# Designing a minibinder for a zinc ribbon domain-containing protein

Our starting design is an 89-residue minibinder that rests two helices against a zinc ribbon domain-containing protein from Streptomycetaceae.

Target: MSAVDAVDAVSVPGAGGAVAALEAPPVPCPLCRVPADPVTLRCPSCREDLSVLFRLRYAGRIDYNRALEALAAGEGPLALGLLHRAVAAEPGLRPARDLLESLGGAGPEGGEPVGREGDTP

Starting binder: NRRREERRLRRRVIRQLRMILYLLDEGAGSLNSIEEAAKILKQMVGTPIGRKYYEKVKKLAEKGEFTEETSEELKRILREFIEEAEREQ

Co-folded model of the target and the binder:
Amino acid sequence: MSAVDAVDAVSVPGAGGAVAALEAPPVPCPLCRVPADPVTLRCPSCREDLSVLFRLRYAGRIDYNRALEALAAGEGPLALGLLHRAVAAEPGLRPARDLLESLGGAGPEGGEPVGREGDTP
Amino acid sequence: NRRREERRLRRRVIRQLRMILYLLDEGAGSLNSIEEAAKILKQMVGTPIGRKYYEKVKKLAEKGEFTEETSEELKRILREFIEEAEREQ
Repeated sequence: MSAVDAVDAVSVPGAGGAVAALEAPPVPCPLCRVPADPVTLRCPSCREDLSVLFRLRYAGRIDYNRALEALAAGEGPLALGLLHRAVAAEPGLRPARDLLESLGGAGPEGGEPVGREGDTP
Repeated sequence: NRRREERRLRRRVIRQLRMILYLLDEGAGSLNSIEEAAKILKQMVGTPIGRKYYEKVKKLAEKGEFTEETSEELKRILREFIEEAEREQ
């Protein structure tokens, strides 16, 4: 009965419950004004490749989803790097900030003291 | 064939950079916007115009920060490229 560090159980394998990939809604084609195909990222009307627009619009979510994949693969350092990039790209991306905090990567500056009066009644 | 391929590349680069301009105009730019613009222009560094504007964007990216000032500078660089490229050179 030794205290073996079963650290593989420390990763977030559903421990928090709902750590799910974030959705990225279709982006409208700037020329045709129709939504891009969500799988191919092409405009169904003019067939323009909208992947540049998609990646830039949702850069934070893309990095967050890749961080989830890295965690599932046991790549903790990679996941932390991707989470830092996701928060830098989309500072308001709450799931990324929450996950980064739970992994101990955002402690220095990202976490202002919660004692601040954030409630505006 | 080569001229046709070069015209196709130029048109594709212009369209891709217009997507970045669209995002910048909506206030959705970031450091990723600068990096992506550089990657797109890199496709044309075999031409004088592509090399000229690639170097301008790369120098902007080296600042390592994204502010309203750098967003406006990126827009200016990209608009100038598109105007010059559409003039055939």

From helix 1, the binder's Q16, M19, I20 and L23 cover a hydrophobic patch made of target L50, V52, L53 and L56. Helix 2 adds E36 and I40. Around the patch, binder R15, E26 and E36 form salt bridges with target E48, R57 and R55, respectively.

All structures and outcomes here come from modelling and have not been verified by measurement. Each step edits the best design so far and is compared with it.

## Step 1: E36→S

Binder E36 pairs with target R55 and lies against V52 and L56. Could E36→S boost binding?

Prediction: No, it likely reduces binding. The variant has no reliable pose, perhaps because serine lacks the charge and reach to hold R55.

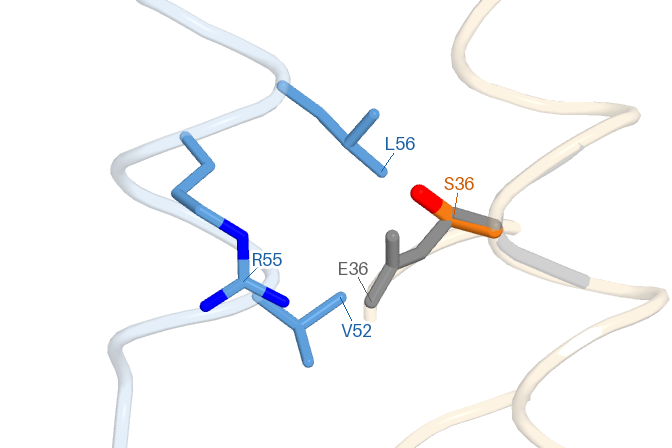
E36→S laid onto the earlier pose near target V52, R55 and L56, with the old side chain gray, the new one orange and target residues blue. Dashes in these pictures mark polar contacts in a single prediction; the text goes by what most predictions agree on, which may be fewer bonds.

## Step 2: N32→H

Binder N32, in helix 2, only grazes target L56, A59 and A89. Is N32→H a gain-of-affinity edit?

Prediction: Yes, affinity improves, and we keep H32. It sits against target A59, D63 and R85 and hydrogen-bonds to the latter two, while binder E35 gains a salt bridge with R85. The ring, able to donate and accept hydrogen bonds, seems to suit this mixed-charge site.

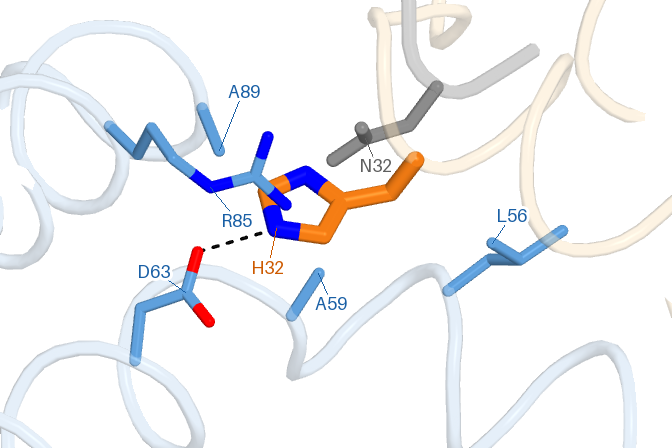
N32→H among target L56, A59, D63, R85 and A89.

## Step 3: Y22→S

Binder Y22, in helix 1, rests on target P30. Is Y22→S bad news for binding?

Prediction: Yes, binding suffers. Serine makes no lasting target contact. Aromatic rings stack well on proline, and that lost surface probably matters.

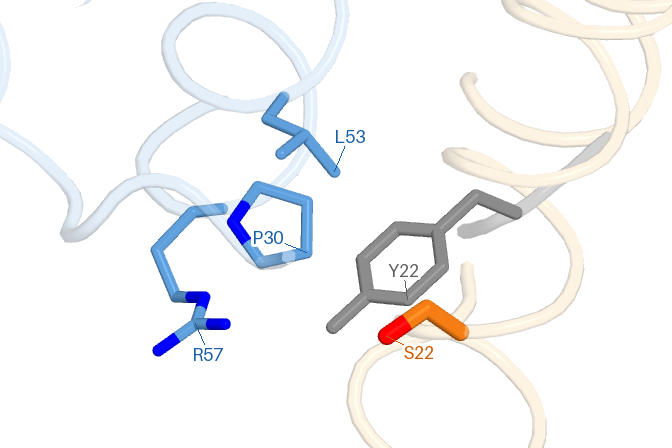
Y22→S near target P30, L53 and R57.

## Step 4: E36→Q

Binder E36 still pairs with target R55 and touches L56. Does the E36→Q variant bind more or less tightly?

Prediction: Much less tightly. Glutamine merely brushes target V52 and L56, and the salt bridge is gone. Since it has nearly glutamate's shape, charge looks like the missing ingredient.

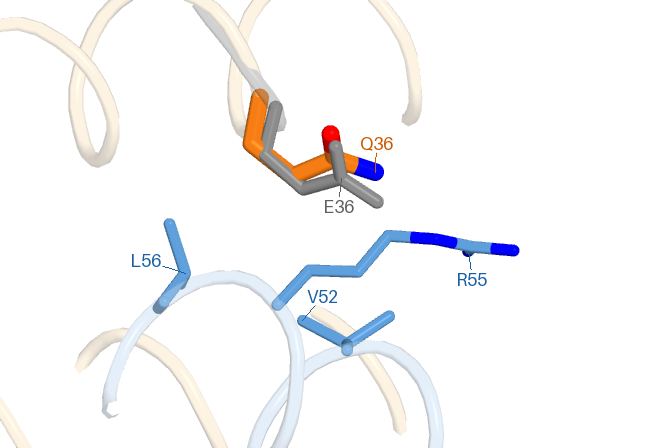
E36→Q beside target V52, R55 and L56.

## Step 5: E36→A

Now E36→A trims that same partner of target R55 to a methyl group. Is the effect on affinity positive, negative or null?

Prediction: Negative. Alanine still touches target L56 but cannot pair with R55, which again points to charge. The contacts leave unclear why glutamine fares even worse.

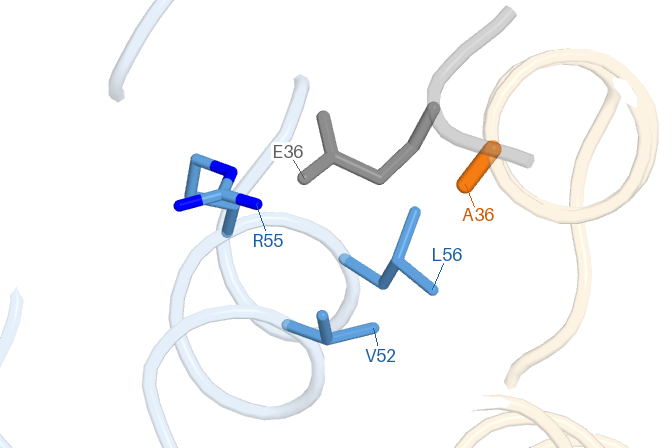
E36→A beside target V52, R55 and L56.

## Step 6: E35→Y

Binder E35, in helix 2, forms a salt bridge with target R85. Which way, if any, does E35→Y move binding?

Prediction: Downward. Tyrosine finds no stable partner on the target, so the bridge appears to be lost with nothing to replace it.

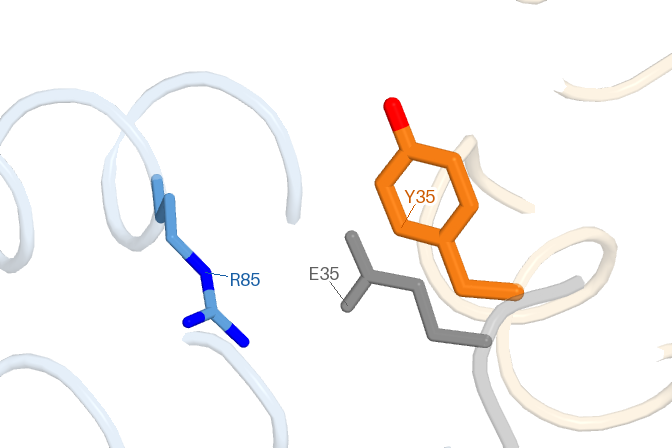
E35→Y near target R85.

## Step 7: E35→W

Could a larger ring, E35→W, boost binding in place of that bridge to target R85?

Prediction: No, binding likely falls. Tryptophan can stack on arginine, but here it never settles on the target. Binder Y22 gains contact with target L53, apparently too little to compensate.

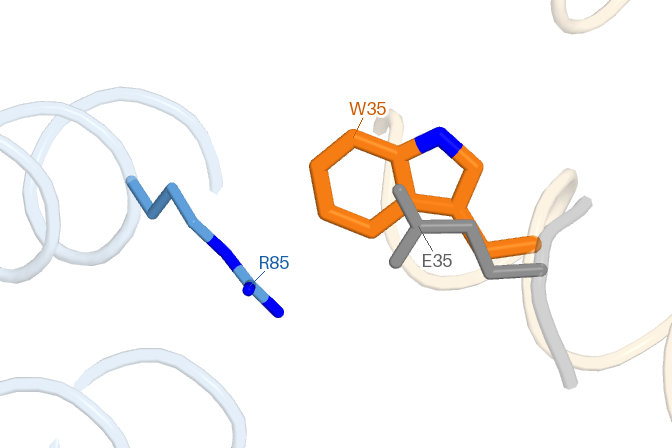
E35→W near target R85.

## Step 8: M19→Q

Binder M19, in helix 1, lies against target E48, L50, V52 and L53. Does M19→Q gain affinity?

Prediction: Yes, affinity improves, and Q19 joins H32. Glutamine keeps the contacts with target L50, V52 and L53 and hydrogen-bonds to the backbone of D49, V52 and L53. Where the target's loop turns into a helix, the amide probably satisfies backbone groups that methionine could only cover.

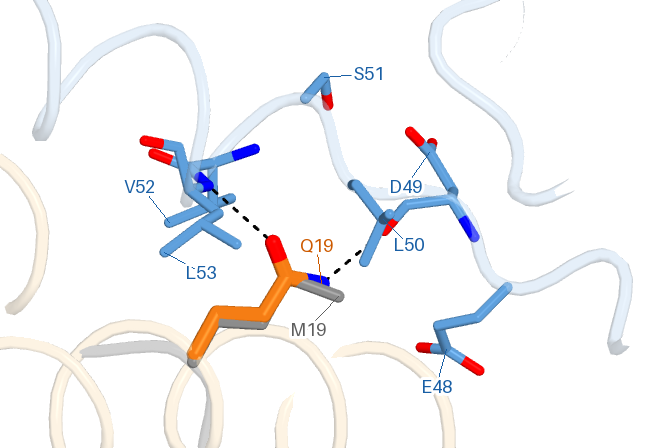
M19→Q, with the old binder laid onto the new pose, beside target E48 through L53.

## Step 9: E35→R

E35→R reverses the charge of the binder residue paired with target R85. Is that bad news?

Prediction: Yes, binding weakens. Arginine holds no target contact, and binder H32 loses its hydrogen bonds to D63 and R85. Repulsion from R85 may unsettle the whole cluster.

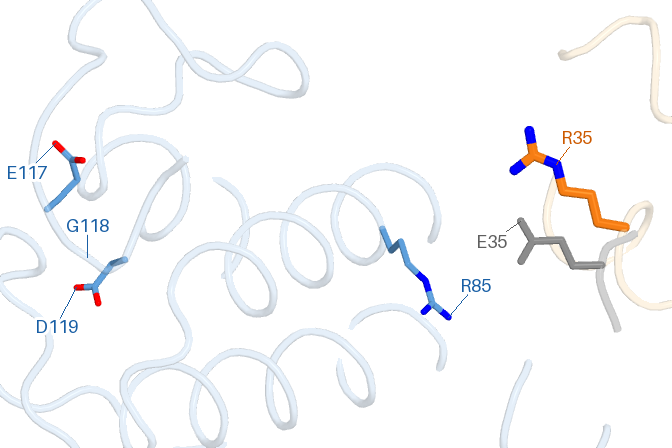
E35→R with target R85, E117, G118 and D119.

## Step 10: E35→Y

With Q19 now in place, E35→Y again replaces the acid facing target R85. Does this variant bind more or less tightly?

Prediction: Far less tightly. Tyrosine again fails to engage the target, and every replacement tried here suggests that the salt bridge matters. The contacts do not explain the steeper loss this time.

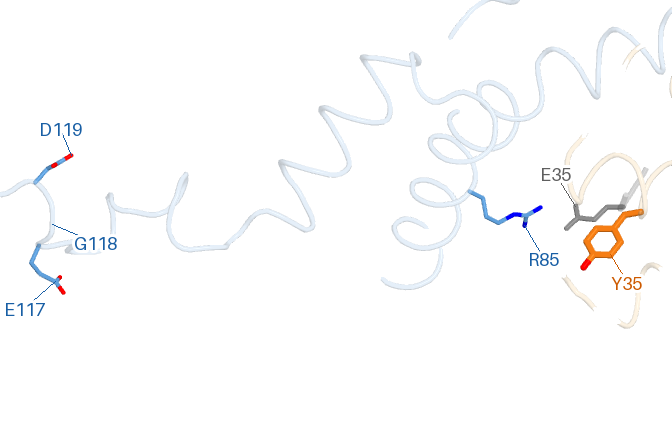
E35→Y with target R85, E117, G118 and D119.

## Step 11: A61→I

Binder A61, in helix 3, makes no sustained target contact. Is the effect of A61→I positive, negative or null?

Prediction: About null, so A61 stays. Isoleucine does not engage the target either. Binder S30 picks up contact with target A89, without evident benefit.

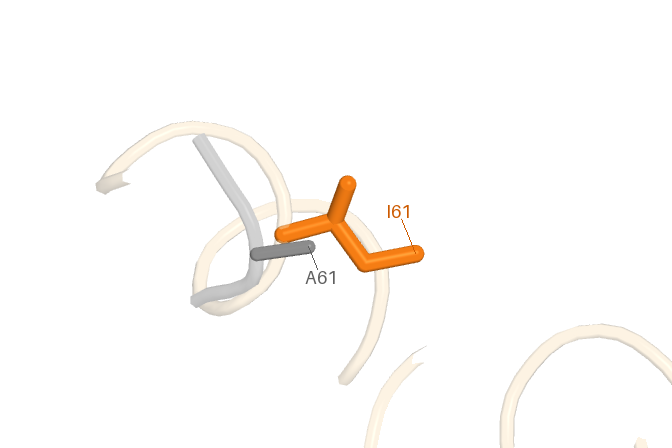
A61→I, with no target residue close enough to draw.

## Step 12: A61→L

In which direction does A61→L, at the same site off the interface, shift binding?

Prediction: Neither, to any clear degree. Leucine suits helices, but it presumably has no target surface within reach.

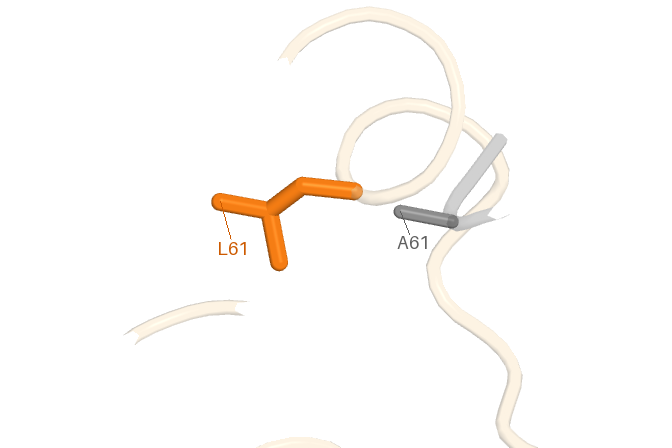
A61→L, with no target residue nearby.

## Step 13: G64→I

Binder G64 sits in a loop without a regular partner on the target. Could G64→I strengthen binding?

Prediction: No, binding likely stays about level, and G64 remains. Isoleucine adds no lasting contact. Binder K39 comes near the like-charged target R55, at no obvious cost.

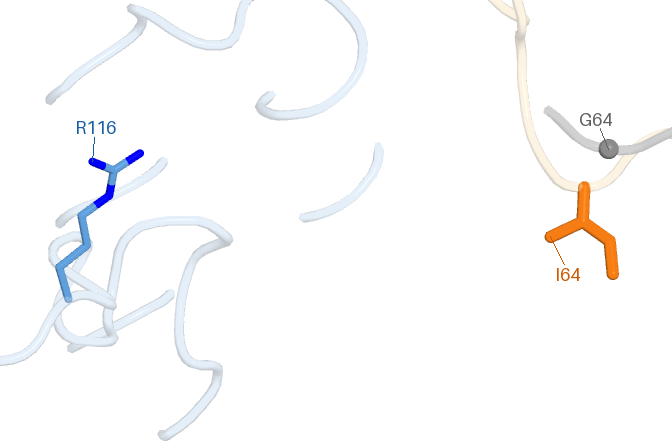
G64→I with target R116.

## Step 14: S33→F

Binder S33, in helix 2, scarcely reaches target L56. Is S33→F a gain-of-affinity edit?

Prediction: Yes, affinity rises, and we carry F33 forward. The ring settles on L56, probably burying more of the hydrophobic patch. Binder S30 also meets target A89, and K39 nears R55, but both shifts appeared earlier without changing the outcome.

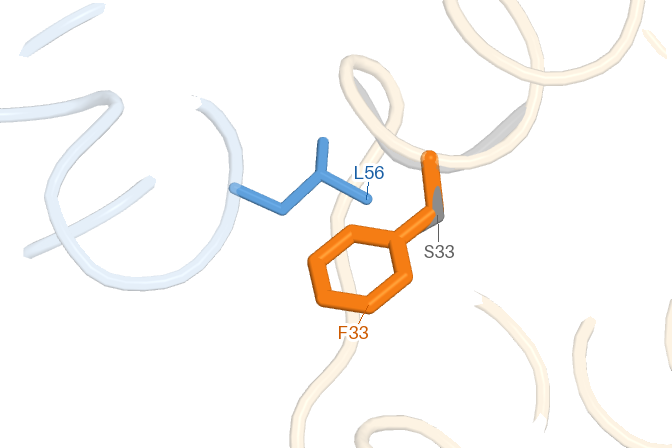
S33→F beside target L56.

## Step 15: R4→E

Binder R4, early in helix 1, has no consistent target contact. Is R4→E bad news for binding?

Prediction: No, it is roughly neutral, and R4 stays. Glutamate finds no partner either, so charge this far from the interface seems to matter little.

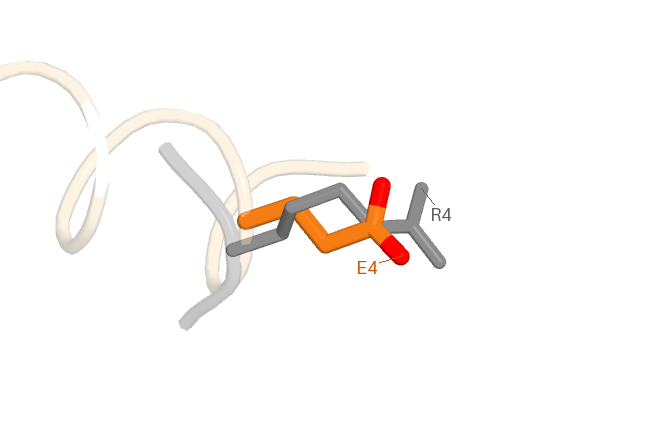
R4→E, with no target residue in range.

## Step 16: I20→F

Binder I20, in helix 1, nestles against target V52 and L56. Does the I20→F variant bind more or less tightly?

Prediction: Much less tightly. No dependable pose emerges. The ring is probably too bulky for this central position.

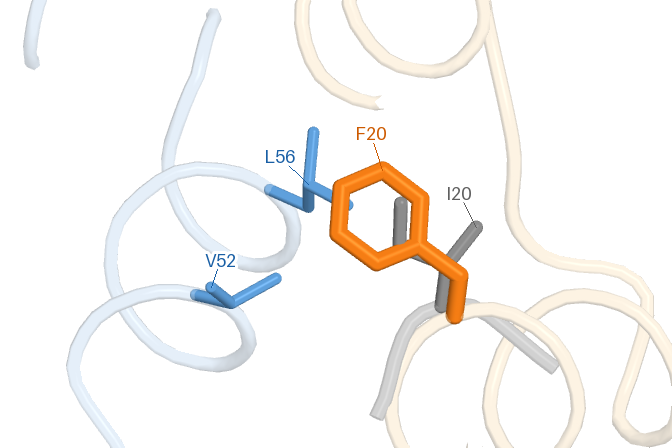
I20→F laid onto the earlier pose, beside target V52 and L56.

## Step 17: I20→L

I20→L moves the branch of the side chain touching target V52 and L56. Is the effect positive, negative or null?

Prediction: Essentially null, so I20 stays. Leucine loses V52 but keeps L56, which seems sufficient for a side chain of this size.

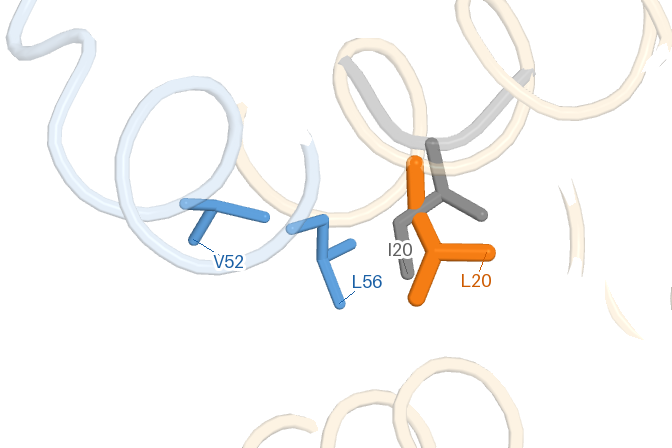
I20→L beside target V52 and L56.

## Step 18: I20→V

Which way does binding go when I20→V shortens that contact with target V52 and L56 by one carbon?

Prediction: It barely moves, and we retain I20. Valine also keeps only L56. The site appears to tolerate a smaller aliphatic group much better than an aromatic one.

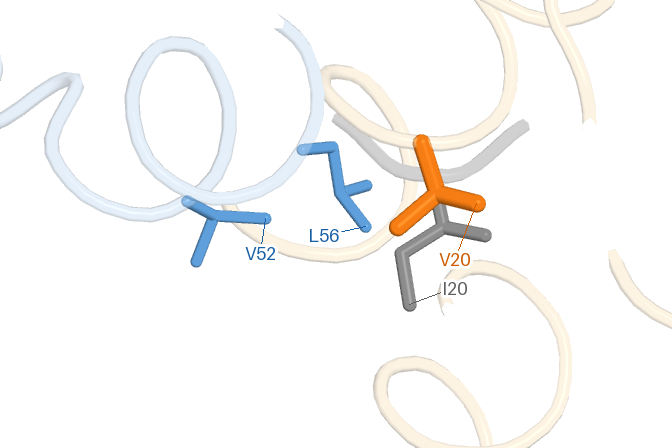
I20→V beside target V52 and L56.

## Step 19: H32→D

Binder H32 touches target A59 and hydrogen-bonds to D63 and R85. Could H32→D boost binding?

Prediction: No, it likely reduces binding sharply. Aspartate only skims target L56, A59 and A89, and binder E35 loses its bridge to R85. Like asparagine, it seems unable to span the site, and its charge may repel D63.

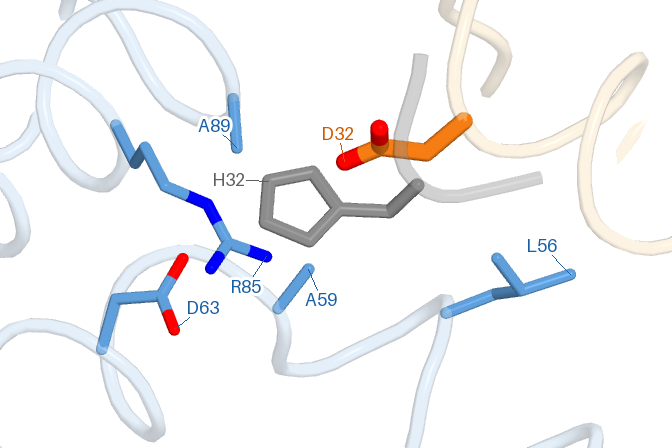
H32→D among target L56, A59, D63, R85 and A89.

## What this target wants

The best design overall combines N32→H, M19→Q and S33→F. Its modelled interface is well defined, and it is predicted to bind far better than the starting design.

Final binder: NRRREERRLRRRVIRQLRQILYLLDEGAGSLHFIEEAAKILKQMVGTPIGRKYYEKVKKLAEKGEFTEETSEELKRILREFIEEAEREQ

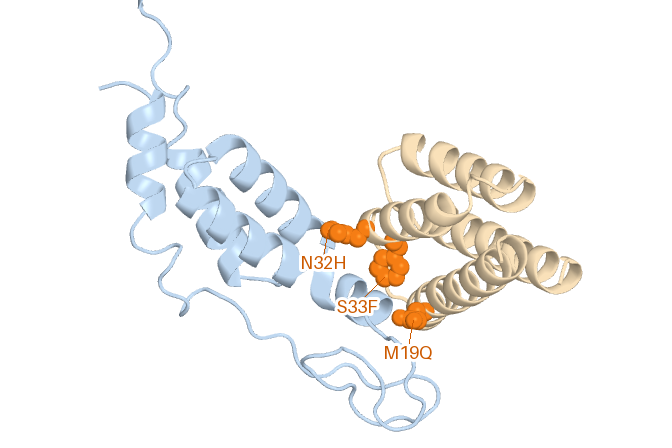
The final complex, with the target pale blue, the binder pale orange and the changed side chains as orange spheres.

The predictions favor a hydrophobic center on target V52, L53 and L56. That means a modest aliphatic side chain at binder position 20 and phenylalanine at 33, with tyrosine at 22 covering target P30. Binder Q16, L23 and I40 also line the patch, though they go untested, as do the salt bridges from R15 and E26.

Around that center, the predictions favor well-matched polar groups: glutamine at binder position 19 for the target's backbone, histidine at 32 for target D63 and R85, and glutamates at 35 and 36 for target R85 and R55. They argue against removing either of those negative charges, crowding position 20, shrinking 22 to serine or placing aspartate at 32. The edits tried at binder positions 4, 61 and 64, off the interface, offer no predicted gain.